# A nanobody against a putative restriction endonuclease

We start with a nanobody that is modelled with all three of its binding loops resting on its target, a putative restriction endonuclease from Thermoflexibacter ruber.

Here is the target: MHYRDEFSVLPQLSLELSGEKIIPDISIFPLMEYNWLFDEVRLTQPPLIVIEILSPKQSIDDLTDKISIYLNSGVKSYWVVIPTFKTIHIIYGNKQTATFLSGKIKDPATGVEIDMDEIFR

And here is the starting nanobody: QVQLQESGGGLVQAGGSLRLSCAASRSIFDFDGMNWYRQPPGMQRELVATIYYVGTTDYADSVKGRFTISRDRARNTVYLQMNSLKPEDTGVYYCNAVRYNPSAGKYDDYWGQGTQVTVSS

Modelled complex:
Amino acid sequence: MHYRDEFSVLPQLSLELSGEKIIPDISIFPLMEYNWLFDEVRLTQPPLIVIEILSPKQSIDDLTDKISIYLNSGVKSYWVVIPTFKTIHIIYGNKQTATFLSGKIKDPATGVEIDMDEIFR
Amino acid sequence: QVQLQESGGGLVQAGGSLRLSCAASRSIFDFDGMNWYRQPPGMQRELVATIYYVGTTDYADSVKGRFTISRDRARNTVYLQMNSLKPEDTGVYYCNAVRYNPSAGKYDDYWGQGTQVTVSS
Repeated sequence: MHYRDEFSVLPQLSLELSGEKIIPDISIFPLMEYNWLFDEVRLTQPPLIVIEILSPKQSIDDLTDKISIYLNSGVKSYWVVIPTFKTIHIIYGNKQTATFLSGKIKDPATGVEIDMDEIFR
Repeated sequence: QVQLQESGGGLVQAGGSLRLSCAASRSIFDFDGMNWYRQPPGMQRELVATIYYVGTTDYADSVKGRFTISRDRARNTVYLQMNSLKPEDTGVYYCNAVRYNPSAGKYDDYWGQGTQVTVSS
């Protein structure tokens, strides 16, 4: 993924959100000094963005059922990636949605910029 | 309680420059984004510029290349540098902050009182 120097991307990070343990495919946090803050990240703090990528053995309902878990826990944007269609569906705020098919994506809730080509490599 | 106070407005001739300030009563990094809106005479309020928590920015097409939004963490202040001003830029300029409220499932908005900008021919 192509990221600005103002945020950190953490794959397969174990989180505790509202008392539930969950491991999203990708978590995006504000940039922290890696040496000091990364080792002290409490896995109970919500990331800015969670990205879940639909796998062959999941249904879309498996991912959409997590919308309330993430948003009610303070996650600002939830990205649902559907590799078969090369689409990204972003759910944020009052369950607002945005859908992207190609190109560079600016997350509507956080302003984080990610290149879709980096997501589908 | 969040309070936003705009300043820096005034009368300026076309082609001139002004810098607006928005001082916040708390850290501007408590918000997901800070915005400048303007309301031209007899028209609806319109978004002019955004700075997101992560530091990326957006601009209305009508001001792109002429206006720059920026922030100063130490002063809890957001700025709007307005160059090459036109009579069409005349209006009341409002500072706005937004913060996601996961308990309510929606964004909270905070507004300043506005500062008048008048661009004469």

Every structure and binding outcome we discuss is computed, and none is measured. Numbering runs sequentially along each chain, without an antibody scheme.

In CDR1, Asp32 forms a salt bridge with target Lys76. CDR2 lies against target Pro30 and the stretch from Ala109 to Val112, and makes polar contacts with target Lys106. CDR3 places Tyr100 and Pro102 at the end of a target helix, around Leu71 and Asn72. We compare each variant with the incumbent, the best design so far.

## 1. Phenylalanine in place of Tyr53

Tyr53, in CDR2, rests against target Pro30, and phenylalanine removes only its hydroxyl. The mutation is computed to be unfavorable. The variant has no reliable placement on the target, so we can only infer that the ring alone is insufficient. We keep the starting design.

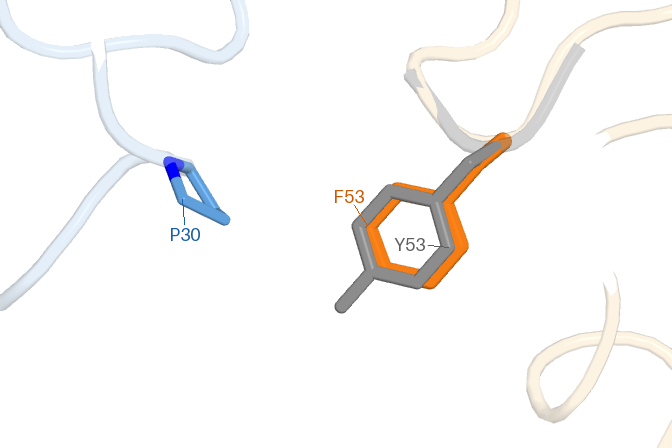
Phenylalanine in place of Tyr53 beside target Pro30, with the old side chain gray, the new one orange and target residues blue. Dashes in these pictures mark polar contacts in a single prediction; the text counts only contacts that most of the models share.

## 2. Phenylalanine in place of Tyr100

Now consider the same exchange in CDR3, where Tyr100 hydrogen-bonds to the backbone of target Leu71 and lies against Lys76 and Gly93. The calculation strongly disfavors it. How this variant sits is uncertain, but a plausible cause is the loss of a hydroxyl that ties the loop to the helix end.

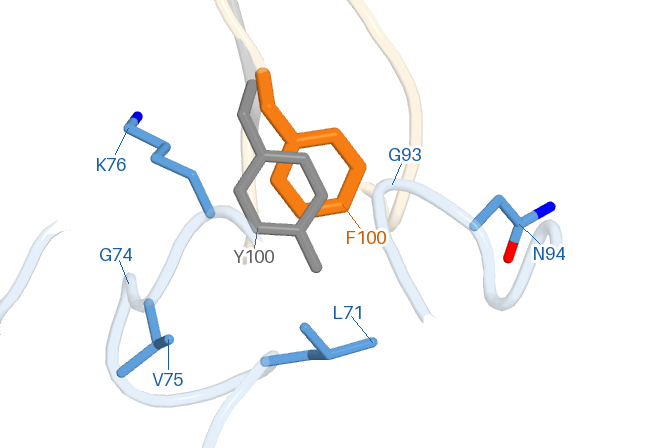
Phenylalanine in place of Tyr100, with target Leu71, Lys76 and Gly93.

## 3. Arginine in place of Val54

Val54, in CDR2, nestles against target Gly111 and Val112. Arginine brings a long, positively charged side chain. The predicted effect is strongly negative. No dependable arrangement emerges, though we might suspect that a spot suited to a small hydrophobic group tolerates neither the length nor the charge.

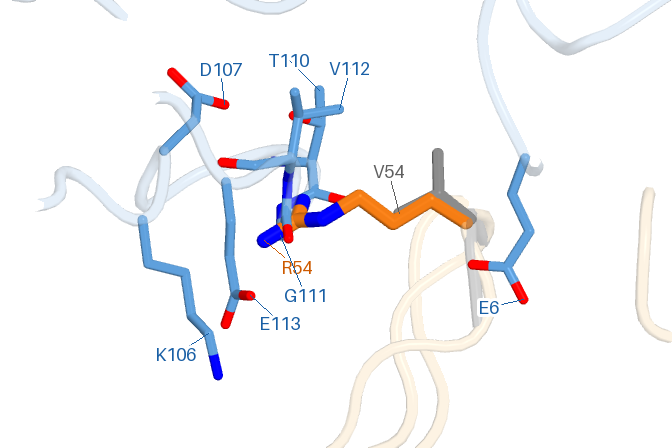
Arginine in place of Val54, laid onto the earlier design's pose near target Gly111 and Val112.

## 4. Leucine in place of Tyr107

The nanobody's Tyr107, in CDR3, only grazes target Gly93 and Ala109. Leucine makes it smaller and purely aliphatic. This is predicted to diminish binding greatly. The variant cannot be placed with confidence, and the tyrosine's faint contacts do not explain so large a loss.

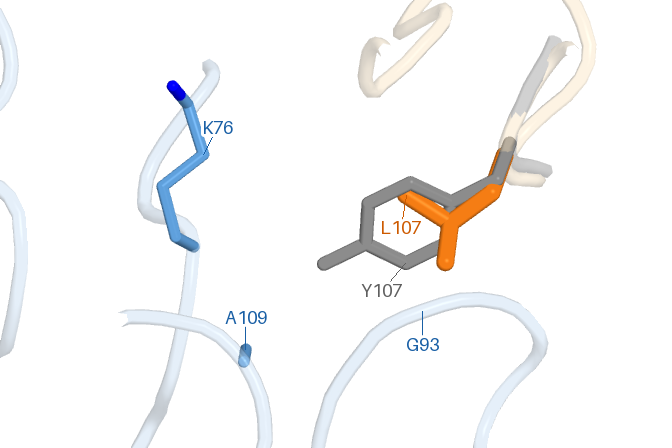
Leucine in place of Tyr107, overlaid on the earlier pose with target Lys76, Gly93 and Ala109.

## 5. Phenylalanine in place of Val54

Back at the nanobody's Val54, against target Gly111 and Val112, phenylalanine offers more hydrophobic surface without a charge. It is computed to be highly unfavorable. We have no trustworthy view of its contacts, but it shares bulk with arginine, which suggests that room here is limited.

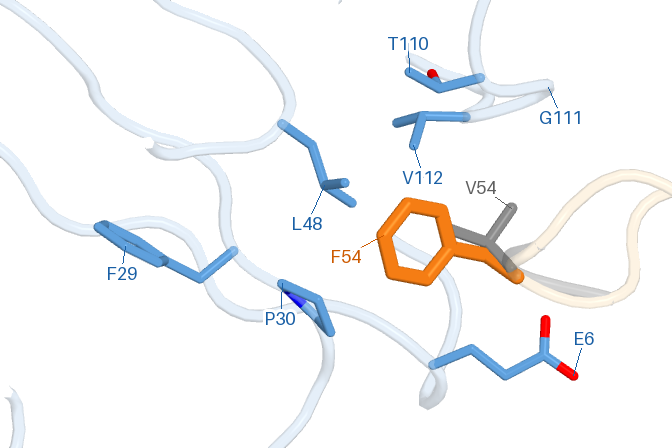
Phenylalanine in place of Val54, superimposed on the earlier pose near target Leu48, Gly111 and Val112.

## 6. Serine in place of Pro102

Pro102, in CDR3, leans on target Asn72 and Gly74. Serine is more polar and frees the backbone. The variant is heavily disfavored by the calculation, and its position on the target is unresolved. Proline may supply both a snug contact and a restraint on the loop's shape.

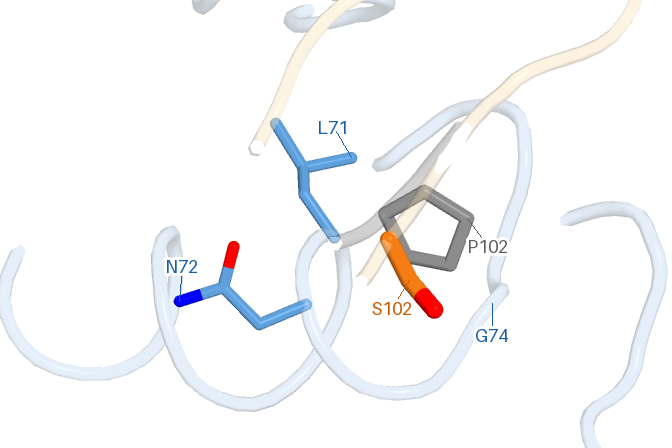
Serine in place of Pro102, with target Leu71, Asn72 and Gly74.

## 7. Lysine in place of Gly33

Gly33, in CDR1, has no consistent contact with the target. Lysine adds a long, charged side chain where there was none. The mutation is predicted to boost binding. The lysine just brushes target Pro108, too lightly for the contacts to explain the gain. This variant becomes the incumbent, and we carry Lys33 forward.

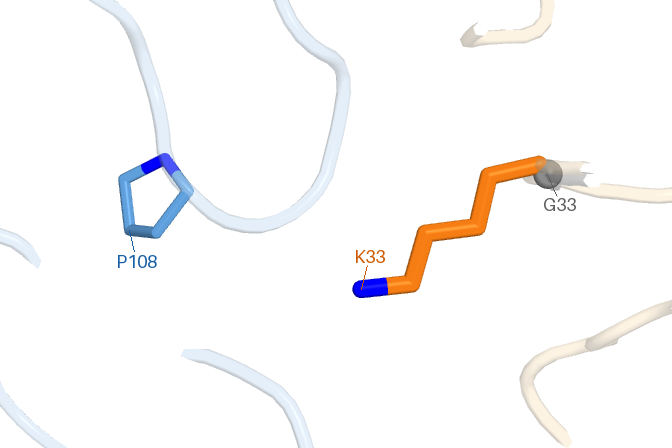
Lysine in place of Gly33, beside target Pro108.

## 8. Leucine in place of Tyr100

Recall that the nanobody's Tyr100 bonds to the backbone of target Leu71 and touches Lys76 and Gly93. Leucine substitutes a branched hydrocarbon. The predicted effect is negative and large. Only a glancing contact with Lys76 remains. Like phenylalanine, leucine lacks a hydroxyl, which supports the idea that the hydrogen bond matters.

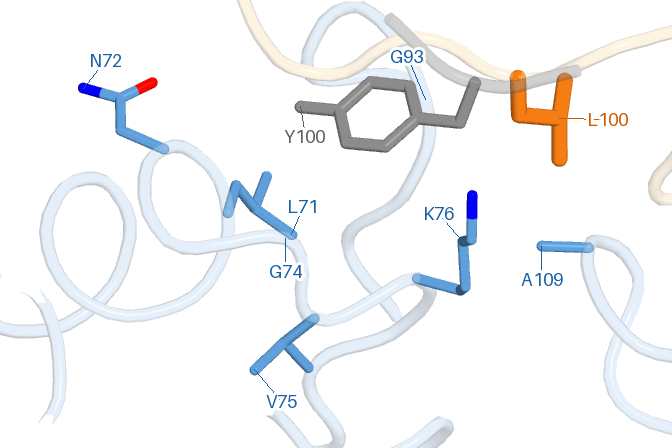
Leucine in place of Tyr100, with target Leu71, Lys76 and Gly93.

## 9. Threonine in place of Val54

Threonine keeps the branched shape that the nanobody's Val54 presents to target Gly111 and Val112, exchanging a methyl for a hydroxyl. The calculation disfavors it by a wide margin and finds no convincing pose. Since size hardly changes, the position probably needs nonpolar character as well as compactness.

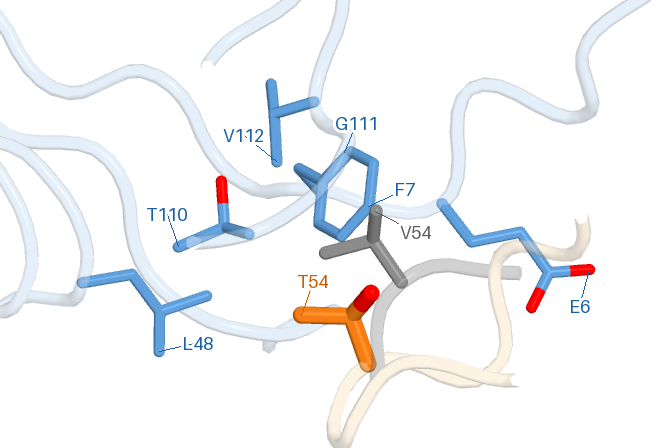
Threonine in place of Val54, with target Thr110, Gly111 and Val112.

## 10. Phenylalanine in place of Tyr107

In the incumbent, Tyr107 of CDR3 rests on target Gly93. Phenylalanine keeps the ring and drops the hydroxyl. This is computed to be very unfavorable. The ring still meets Gly93, so the contacts leave the result unexplained. Together with the leucine variant, it suggests a specific preference for tyrosine.

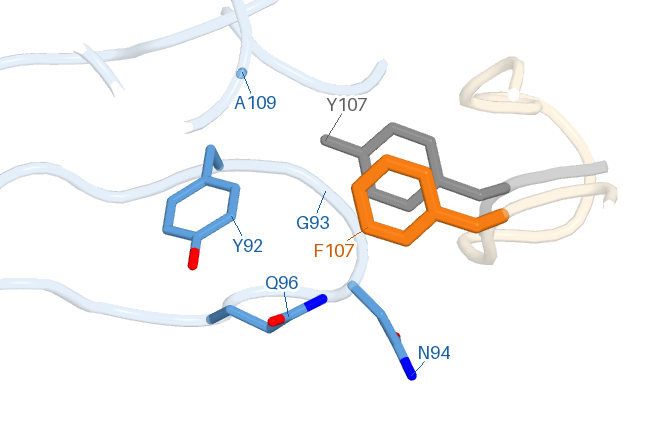
Phenylalanine in place of Tyr107, with target Tyr92, Gly93 and Asn94.

## 11. Threonine in place of Tyr52

Tyr52, in CDR2, spreads across target Ala109, Thr110 and Gly111. Threonine offers a hydroxyl on a much shorter side chain. The mutation is predicted to diminish binding sharply. Its new contacts are uncertain, but threonine probably cannot span this stretch as a broad, flat ring can.

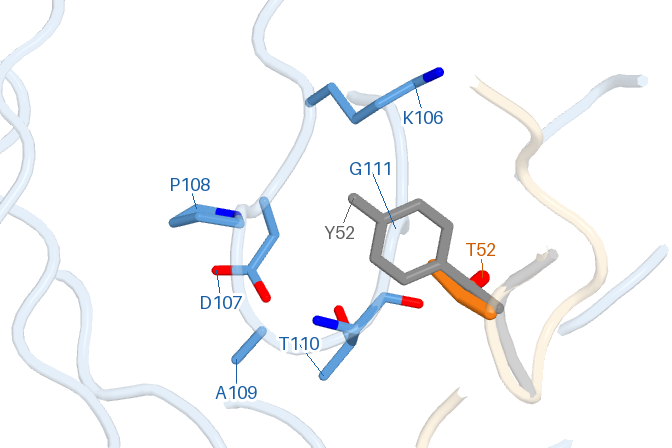
Threonine in place of Tyr52, laid onto the earlier pose beside target Ala109, Thr110 and Gly111.

## 12. Isoleucine in place of Gly105

Gly105, in CDR3, makes only light contact with target Gly93 and Asn94. Isoleucine adds hydrophobic bulk and restricts the backbone. The calculation favors this variant.

Ile105 now lies against Ser68, Leu71 and Asn72 on the target helix, and its backbone hydrogen-bonds to that of target Asn94. Its neighbors in the loop adjust too. Tyr100 trades contact with target Gly93 for Gly74, Pro102 gains a backbone hydrogen bond to target Asn72, and Tyr107 reaches target Tyr92. The likely explanation is that isoleucine covers unused helix surface and helps seat the whole loop. Our incumbent now carries Lys33 and Ile105.

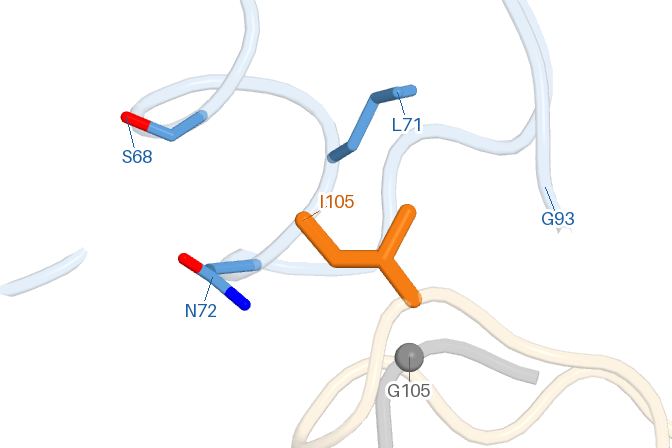
Isoleucine in place of Gly105, with target Ser68, Leu71, Asn72 and Gly93.

## 13. Glutamate in place of Asp58

Asp58, in CDR2, touches target Lys106 and forms a salt bridge with it. Glutamate extends the same charge by one carbon. The predicted effect is essentially neutral. Both the contact and the bridge persist, presumably because the flexible lysine accommodates either length. The incumbent keeps its aspartate.

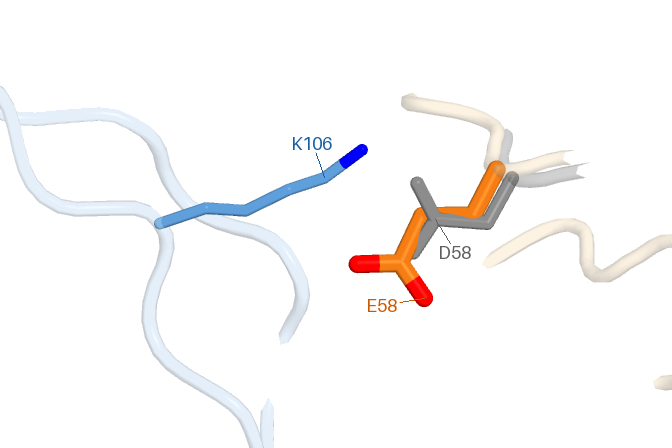
Glutamate in place of Asp58, beside target Lys106.

## 14. Threonine in place of Val54, alongside Ile105

We meet this mutation again, now in a nanobody carrying Ile105, where Val54 still contacts target Gly111 and Val112. It is computed to be unfavorable, though less severely than before. Thr54 touches target Phe7 and hydrogen-bonds to the backbone of Thr110, giving up valine's contacts. Apparently the new bond does not repay the lost nonpolar packing, and valine stays.

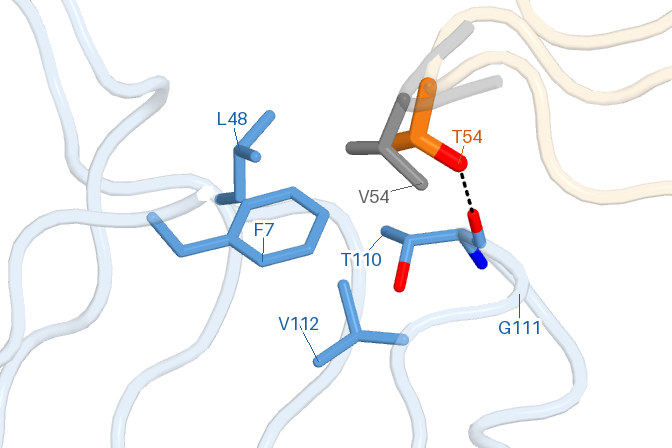
Threonine in place of Val54, with target Phe7, Thr110, Gly111 and Val112.

## 15. Phenylalanine in place of Pro102

The nanobody's Pro102 now sits against target Asn72 and Gly74, with a backbone hydrogen bond to Asn72. Phenylalanine exchanges its small ring for a large aromatic one. The calculation strongly disfavors the change and yields no secure placement. With polar serine and hydrophobic phenylalanine both disfavored, proline's compact, constrained shape seems to be what counts.

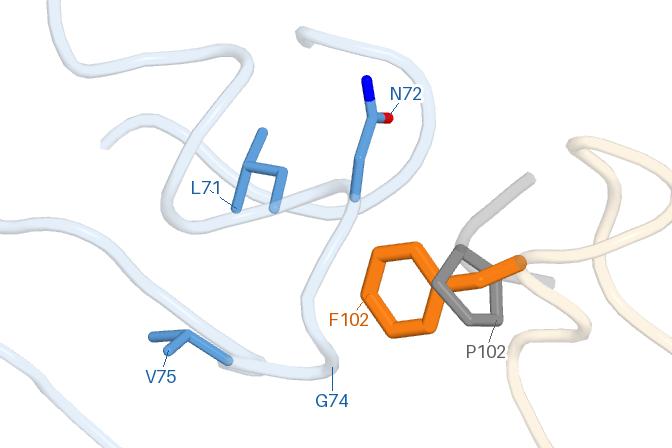
Phenylalanine in place of Pro102, with target Leu71, Asn72, Gly74 and Val75.

## The resulting design and what the target wants

The best design overall has lysine in place of Gly33 and isoleucine in place of Gly105. It is predicted to bind far better than the start, with moderate confidence in the modelled interface.

Here is its sequence: QVQLQESGGGLVQAGGSLRLSCAASRSIFDFDKMNWYRQPPGMQRELVATIYYVGTTDYADSVKGRFTISRDRARNTVYLQMNSLKPEDTGVYYCNAVRYNPSAIKYDDYWGQGTQVTVSS

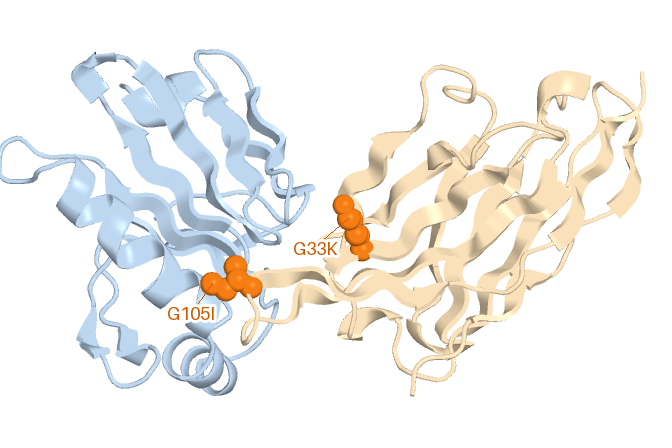
The final complex, with the target pale blue, the nanobody pale orange, and its changed side chains, Lys33 and Ile105, as orange spheres.

So what do the predictions favor? Around the target helix, they favor a CDR3 with hydrophobic isoleucine at 105, proline at 102, and tyrosine at 100 to reach the backbone of target Leu71. They also favor tyrosine at nanobody position 107, which ends up along target Tyr92, Gly93 and Asn94.

In CDR2, they favor tyrosine at 52 against target Thr110 and Gly111, tyrosine at 53 against target Pro30, and small, nonpolar valine at 54. The nanobody's Thr56 and Thr57 add hydrogen bonds. Its acidic residues at 32 and 58 pair with target Lys76 and Lys106, and either aspartate or glutamate serves at 58. In CDR1, lysine is preferred to glycine at 33, for reasons that remain unclear.

The predictions argue against removing the nanobody's tyrosine hydroxyls at 53, 100 or 107, shrinking Tyr52, replacing Pro102, or putting bulk or polarity at 54. Both computed gains come from giving a side chain to a glycine that had little or no contact, while keeping the residues that already carry the interface.